How does a small helical protein grip a surface where greasy and charged groups lie side by side? This site on a bacterial metal-dependent hydrolase mixes leucines and histidines with lysines, an arginine and an aspartate, and covering nonpolar atoms risks stripping water from their polar neighbours.

Target: MTAWRDKDEFKARVLEWADKLGVKAHSLSVRPMRRKWASCSTAGNLSFNSELLDLNRELGDYVIVHELLHFHAPNHGKLWKSLMRAHLGDYEVQADRLPVLGESTTPGQPPPKKHPNRSAS

Starting minibinder, 63 residues: QSAEEEAELFAELYLYMTRIIRRMIREGASPAEIRKQISYFRDAWRIIERRVAEEAEEEEEEQ

All structures and outcomes here are computed predictions, untested in the laboratory. Each mutant is made from, and compared with, the current lead, meaning the best design so far.

Q: Arg19, in the binder's first helix, only grazes target His72. What does p.Arg19Thr do?

A: Predicted binding is stronger, and this mutant becomes the current lead. Thr19 has no consistent contact with the target, so the contacts do not explain the gain.

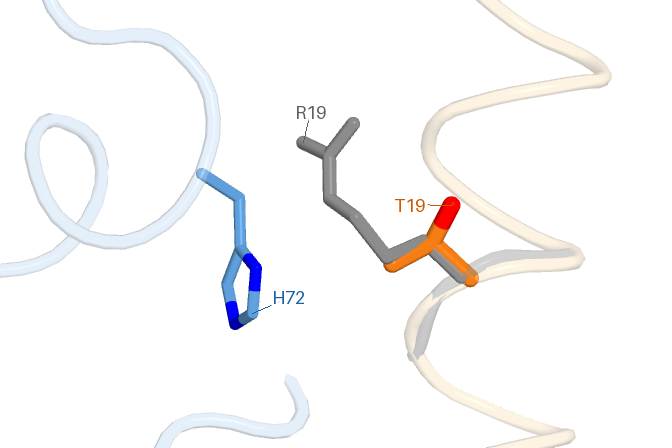
The p.Arg19Thr substitution near target His72, with the old side chain gray, the new one orange and the target blue. These views use one predicted model apiece and draw its polar contacts as dashes; only those that persist from model to model count as bonds in the text.

Q: Binder Gln1 brushes target Lys78, while Ala44, in the binder's second helix, just reaches target Ala86 and His87. How do p.Gln1Met and p.Ala44Leu fare together?

A: The mutant is expected to be a weaker binder and is dropped. Met1 stays peripheral. Binder Leu44 and Tyr40 settle against target His87, with Tyr40 hydrogen bonding to it, but binder Lys36 loses its salt bridge to target Asp19. That loss may outweigh the additions.

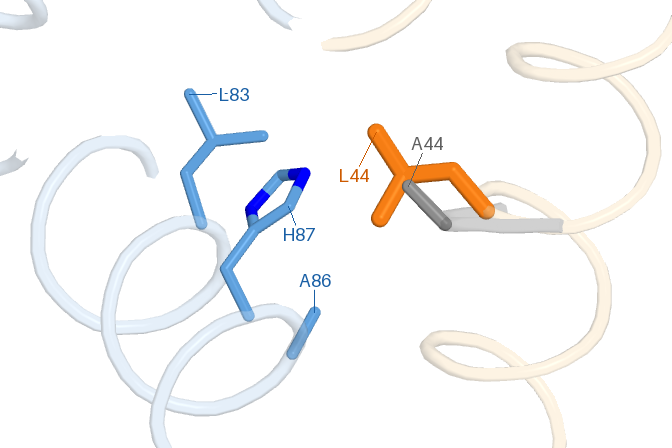
The p.Ala44Leu substitution with target Leu83, Ala86 and His87.

Q: Binder Tyr40, in the second helix, rests against target Lys20. What follows from p.Tyr40Arg?

A: Predicted binding is far weaker, so tyrosine stays. No reliable bound arrangement emerges. In this background, a positive charge beside the target lysine may be a poor replacement for an aromatic ring.

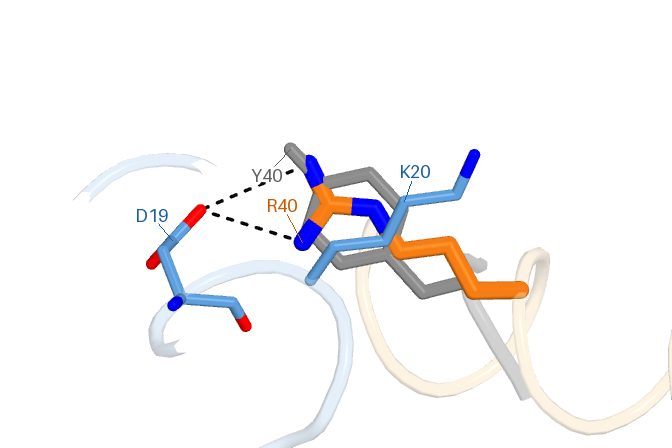
The p.Tyr40Arg substitution with target Asp19 and Lys20.

Q: Leu13, in the binder's first helix, lies against target Leu79. What about p.Leu13Met?

A: This mutant is predicted to bind far worse and is discarded. It cannot be placed with confidence. Both side chains are nonpolar, so leucine's branched shape may fit where flexible methionine does not.

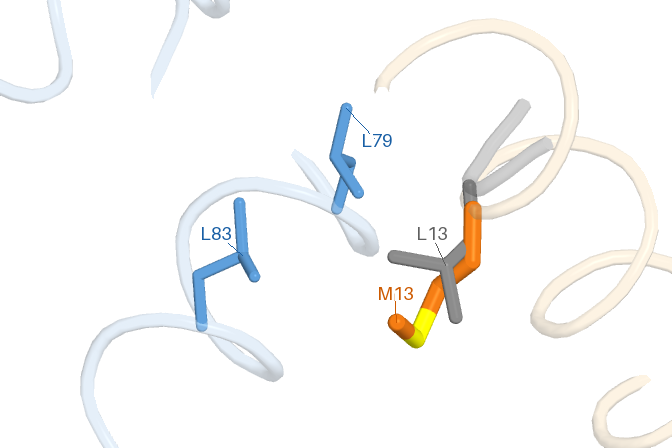
The p.Leu13Met substitution with target Leu79 and Leu83.

Q: Binder Glu12 skims target Leu79, and binder Gln37 hydrogen bonds to the backbone of target Lys20. What happens with p.Glu12Arg plus p.Gln37His?

A: Predicted binding is weaker, and neither is kept. Arg12 leans on target Leu79, while His37 contacts target Asp19 and bonds to its backbone instead. The shifted bond may be less favorable, or the added positive charge may suit this lysine-rich site poorly.

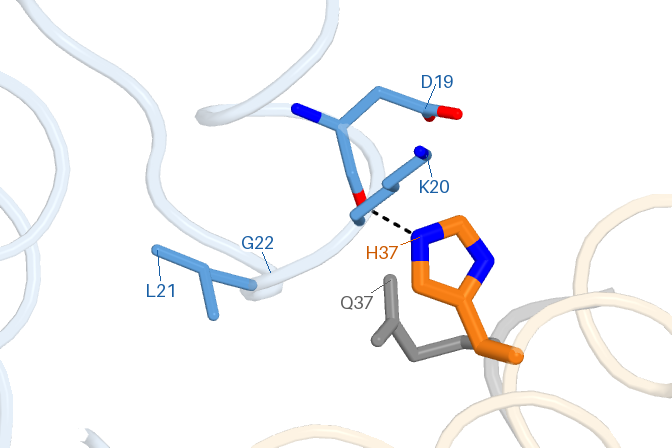
The p.Gln37His substitution with target Asp19, Lys20, Leu21 and Gly22.

Q: Binder Glu27 lightly touches target Lys24, and binder Lys36 forms a salt bridge with target Asp19. What comes of reversing both charges through p.Glu27Lys and p.Lys36Glu?

A: A far weaker binder is expected, so the current lead stands. The mutant's placement is uncertain, but each substitution would bring like charges together, making repulsion a plausible cause.

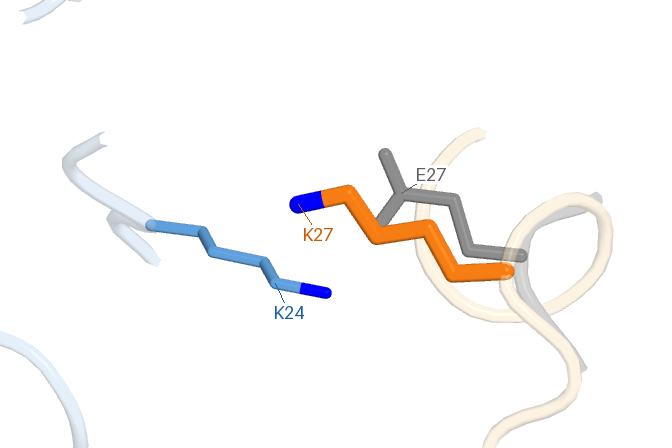
The p.Glu27Lys substitution near target Lys24, overlaid on the earlier design's pose.

Q: Ile47, in the binder's second helix, sits against target Ala86. How does p.Ile47Lys fare?

A: The mutant is predicted to bind better and becomes the current lead. Lys47 still meets target Ala86. Its hydrocarbon stem probably preserves the packing, while its charged tip can remain in water.

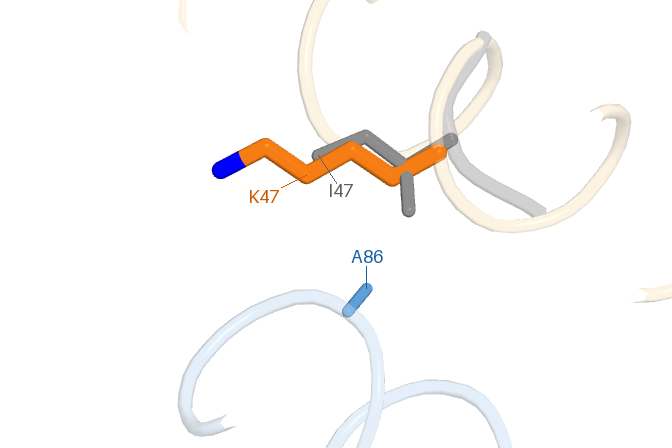
The p.Ile47Lys substitution beside target Ala86.

Q: Gln1, in the loop at the binder's amino terminus, makes glancing contact with target Lys78. What does p.Gln1Tyr bring?

A: Predicted binding is far weaker, and glutamine is retained. Tyr1 rests more fully against target Lys78, which leaves the loss unexplained: more contact need not mean a better design.

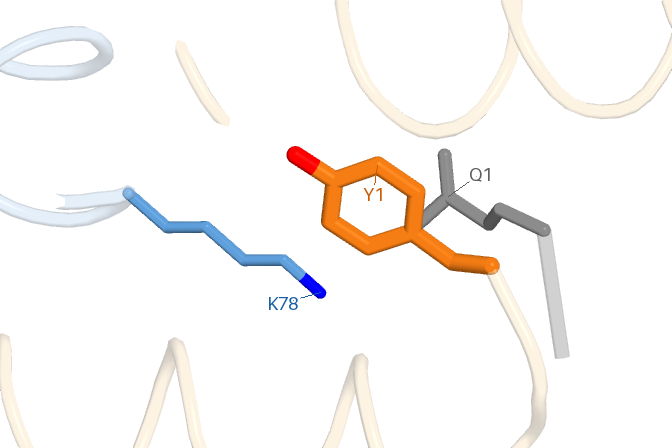
The p.Gln1Tyr substitution beside target Lys78.

Q: Binder Lys36 pairs with target Asp19, and binder Ala44 scarcely reaches target Ala86 and His87. What results from p.Lys36Gln with p.Ala44Val?

A: The pair is predicted to bind far worse and is set aside. Val44 meets target His87, and new contacts elsewhere include a salt bridge from binder Glu27 to target Lys24. However, Gln36 disengages, binder Tyr16 leaves target Leu79, and binder Gln37 loses a hydrogen bond to the target backbone at Gly22. Both mutants that enlarge position 44 also lose the bridge to target Asp19, so these possible causes cannot be separated.

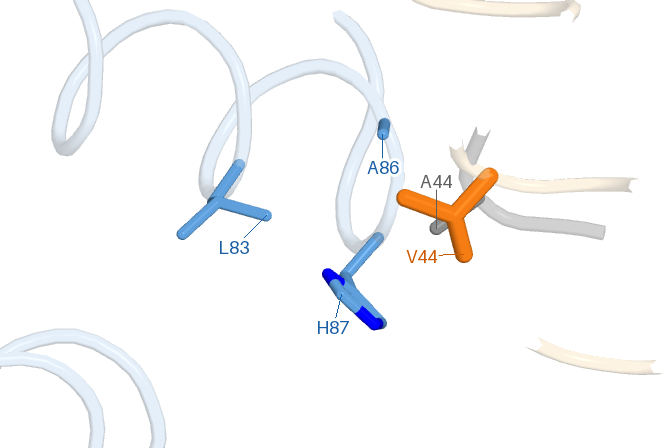
The p.Ala44Val substitution with target Leu83, Ala86 and His87.

Q: On the binder's second helix, Lys36 bridges to target Asp19, and Arg51 lies against the similarly charged target Arg85. What do p.Lys36Arg and p.Arg51Gln do?

A: Predicted binding is stronger, and both carry forward. Arg36 keeps the salt bridge, and neutral Gln51 keeps the packing, probably with less repulsion. Binder Leu9 also gains contact with target Leu79, and binder Lys47 hydrogen bonds to the backbone of target Ala86. Neither substitution can take sole credit.

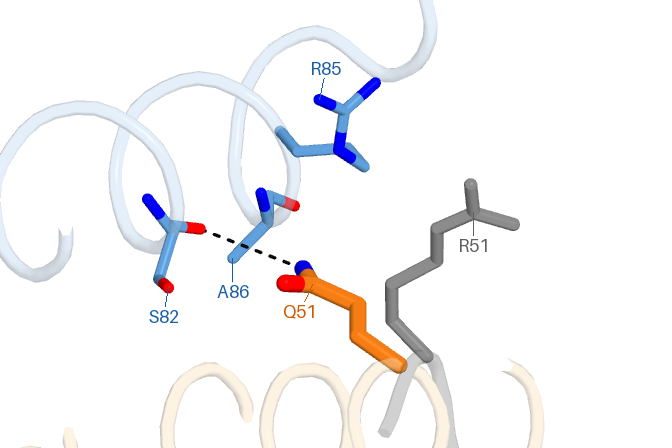
The p.Arg51Gln substitution with target Ser82, Arg85 and Ala86.

Q: In the binder's first helix, Thr19 brushes target His72, while Ile20 covers target Gly22 and His72. What about p.Thr19Arg with p.Ile20Val?

A: This mutant is expected to be a stronger binder and becomes the current lead. Arg19 remains marginal, and Val20 retains only the Gly22 contact. Binder Tyr16 trades contact with target Leu79 for a hydrogen bond to the backbone of target Leu21, and binder Tyr40 gains packing against target Asp19. The smaller valine may let its neighbours settle differently, though its effect is not isolated. Since removing Arg19 helped earlier, that position shows no clear preference.

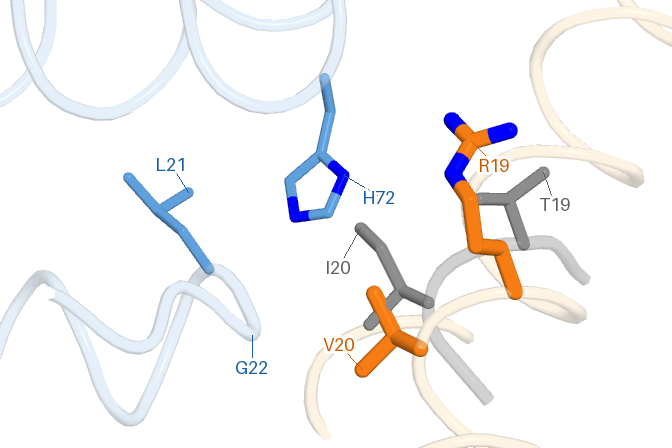
The p.Ile20Val and p.Thr19Arg substitutions with target Leu21, Gly22 and His72.

Q: Binder Tyr40 now lies across target Asp19 and Lys20. What does p.Tyr40Arg do in this setting?

A: Predicted binding is about the same, and the current lead stays. Arg40 keeps both contacts and adds a salt bridge and a backbone hydrogen bond to target Asp19, while binder Arg36 loses its own bridge. These changes may cancel. The earlier large penalty suggests that this substitution's effect depends on the surrounding sequence.

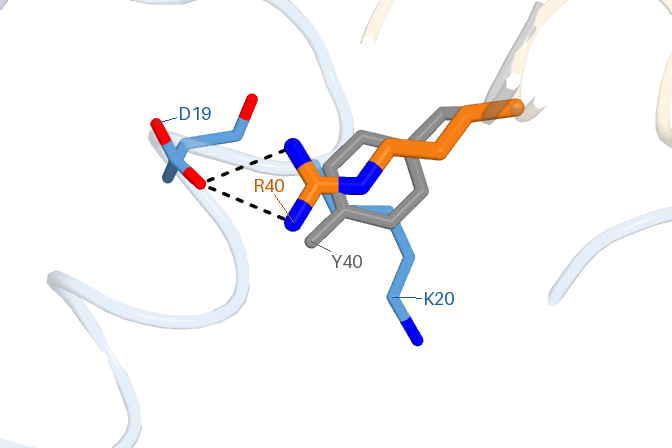
The p.Tyr40Arg substitution beside target Asp19 and Lys20.

Q: Binder Glu27 forms a salt bridge with target Lys24, and binder Tyr40 still covers target Asp19 and Lys20. How does p.Glu27Asn combine with p.Tyr40Arg?

A: The mutant is predicted to bind about equally well and is not adopted. Asn27 has no lasting contact, while Arg40 again bonds to target Asp19 and rests on Lys20. The similar result with p.Tyr40Arg alone suggests that the Glu27 bridge adds little.

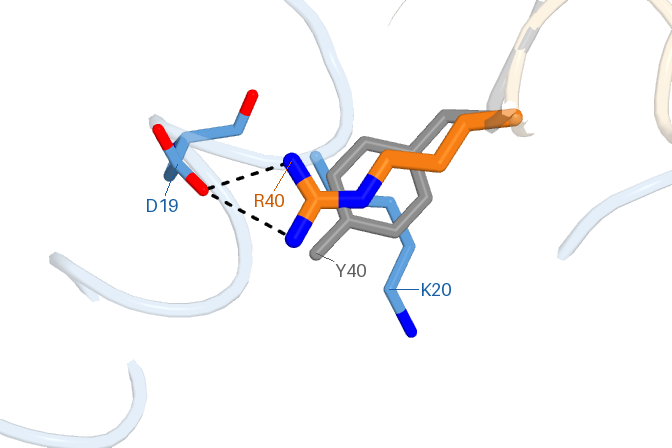
The p.Tyr40Arg substitution in the double mutant, with target Asp19 and Lys20.

Q: Binder Tyr16 contacts target His72 and Leu83 and bonds to the backbone of target Leu21; binder Gln51 rests on target Arg85. What follows from p.Tyr16Gln and p.Gln51Gly?

A: Predicted binding is far weaker, and both are rejected. No trustworthy complex emerges. Losing the ring may remove important packing, and glycine may destabilize the second helix.

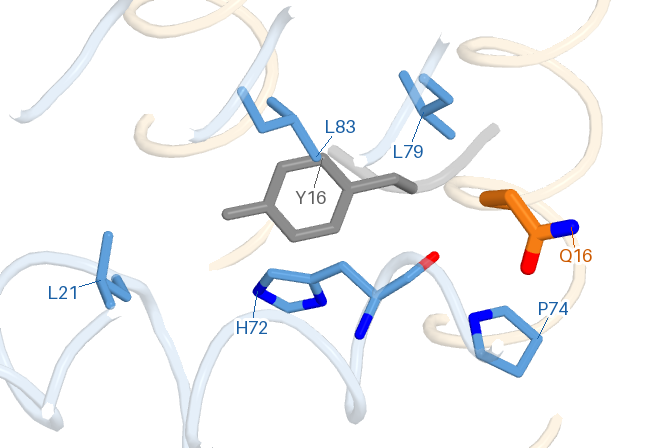
The p.Tyr16Gln substitution with target Leu21, His72, Pro74, Leu79 and Leu83.

Q: With binder Tyr16 spanning target Leu21, His72 and Leu83, what does p.Tyr16Ser do alone?

A: A weaker binder is expected, so tyrosine remains. Ser16 touches only target His72. Binder Gln51 gains a hydrogen bond to the backbone of target Ser82, but binder Tyr40 and Ile48 lose packing against target Asp19 and Ala86, respectively. Serine is probably too short to span this patch.

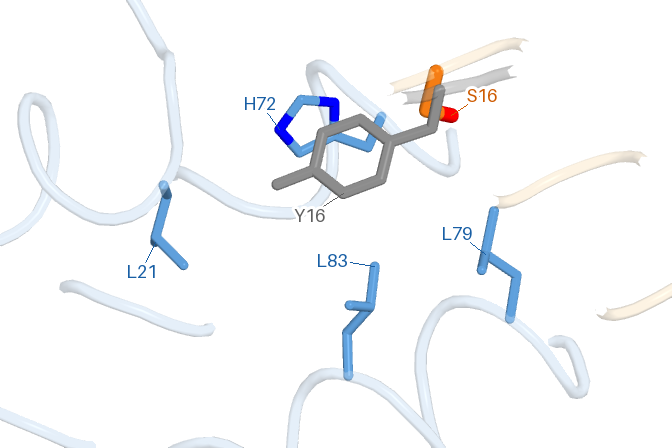
The p.Tyr16Ser substitution with target Leu21, His72, Leu79 and Leu83.

Q: Binder Leu9 nestles among target Lys78, Leu79 and Ser82, while binder Lys47 contacts target Ala86 and bonds to its backbone. What about p.Leu9Glu with p.Lys47Arg?

A: The mutant is predicted to bind far worse and is dropped. Its bound position is unresolved. Burying glutamate's charge against a leucine seems the likelier problem, although the arginine may contribute.

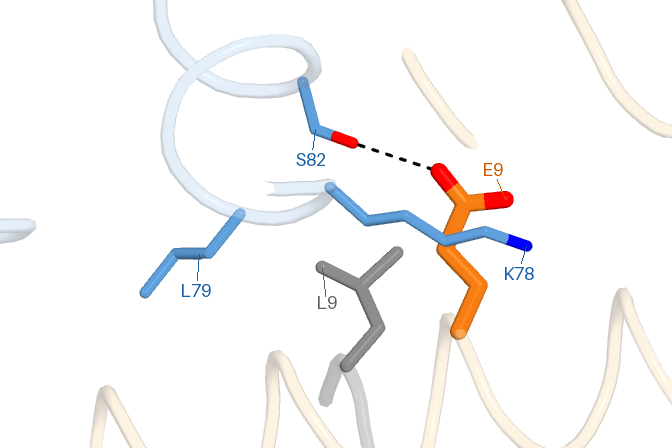
The p.Leu9Glu substitution with target Lys78, Leu79 and Ser82.

The best design overall carries p.Ile20Val, p.Lys36Arg, p.Ile47Lys and p.Arg51Gln, with its original Arg19 restored. It is predicted to bind far better than the start, through a confidently modelled interface.

Final sequence: QSAEEEAELFAELYLYMTRVIRRMIREGASPAEIRRQISYFRDAWRKIERQVAEEAEEEEEEQ

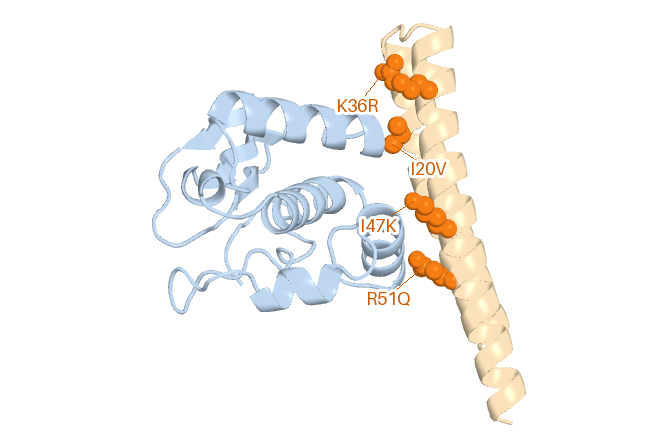
The whole final complex, with the target pale blue, the binder pale orange and side chains that differ from the start as orange spheres.

On the binder's first helix, the predictions favor leucines at 9 and 13 against target Leu79, and tyrosine at 16 to combine packing with a backbone hydrogen bond. Compact Val20 and hydrogen-bonding Arg23 meet target Gly22.

On the second helix, they favor a positive residue at 36 facing target Asp19, glutamine at 37 for the target backbone, and tyrosine at 40, where arginine is tolerated only in the later background. Binder Lys47 and Ile48 cover target Ala86, and neutral Gln51 suits target Arg85.

The predictions argue against methionine at binder position 13, tyrosine at 1 and a small residue at 16. With less certainty, because the substitutions came in pairs, they also discourage a charge at 9, extra bulk at 44, glycine at 51, and like charges facing each other across the interface.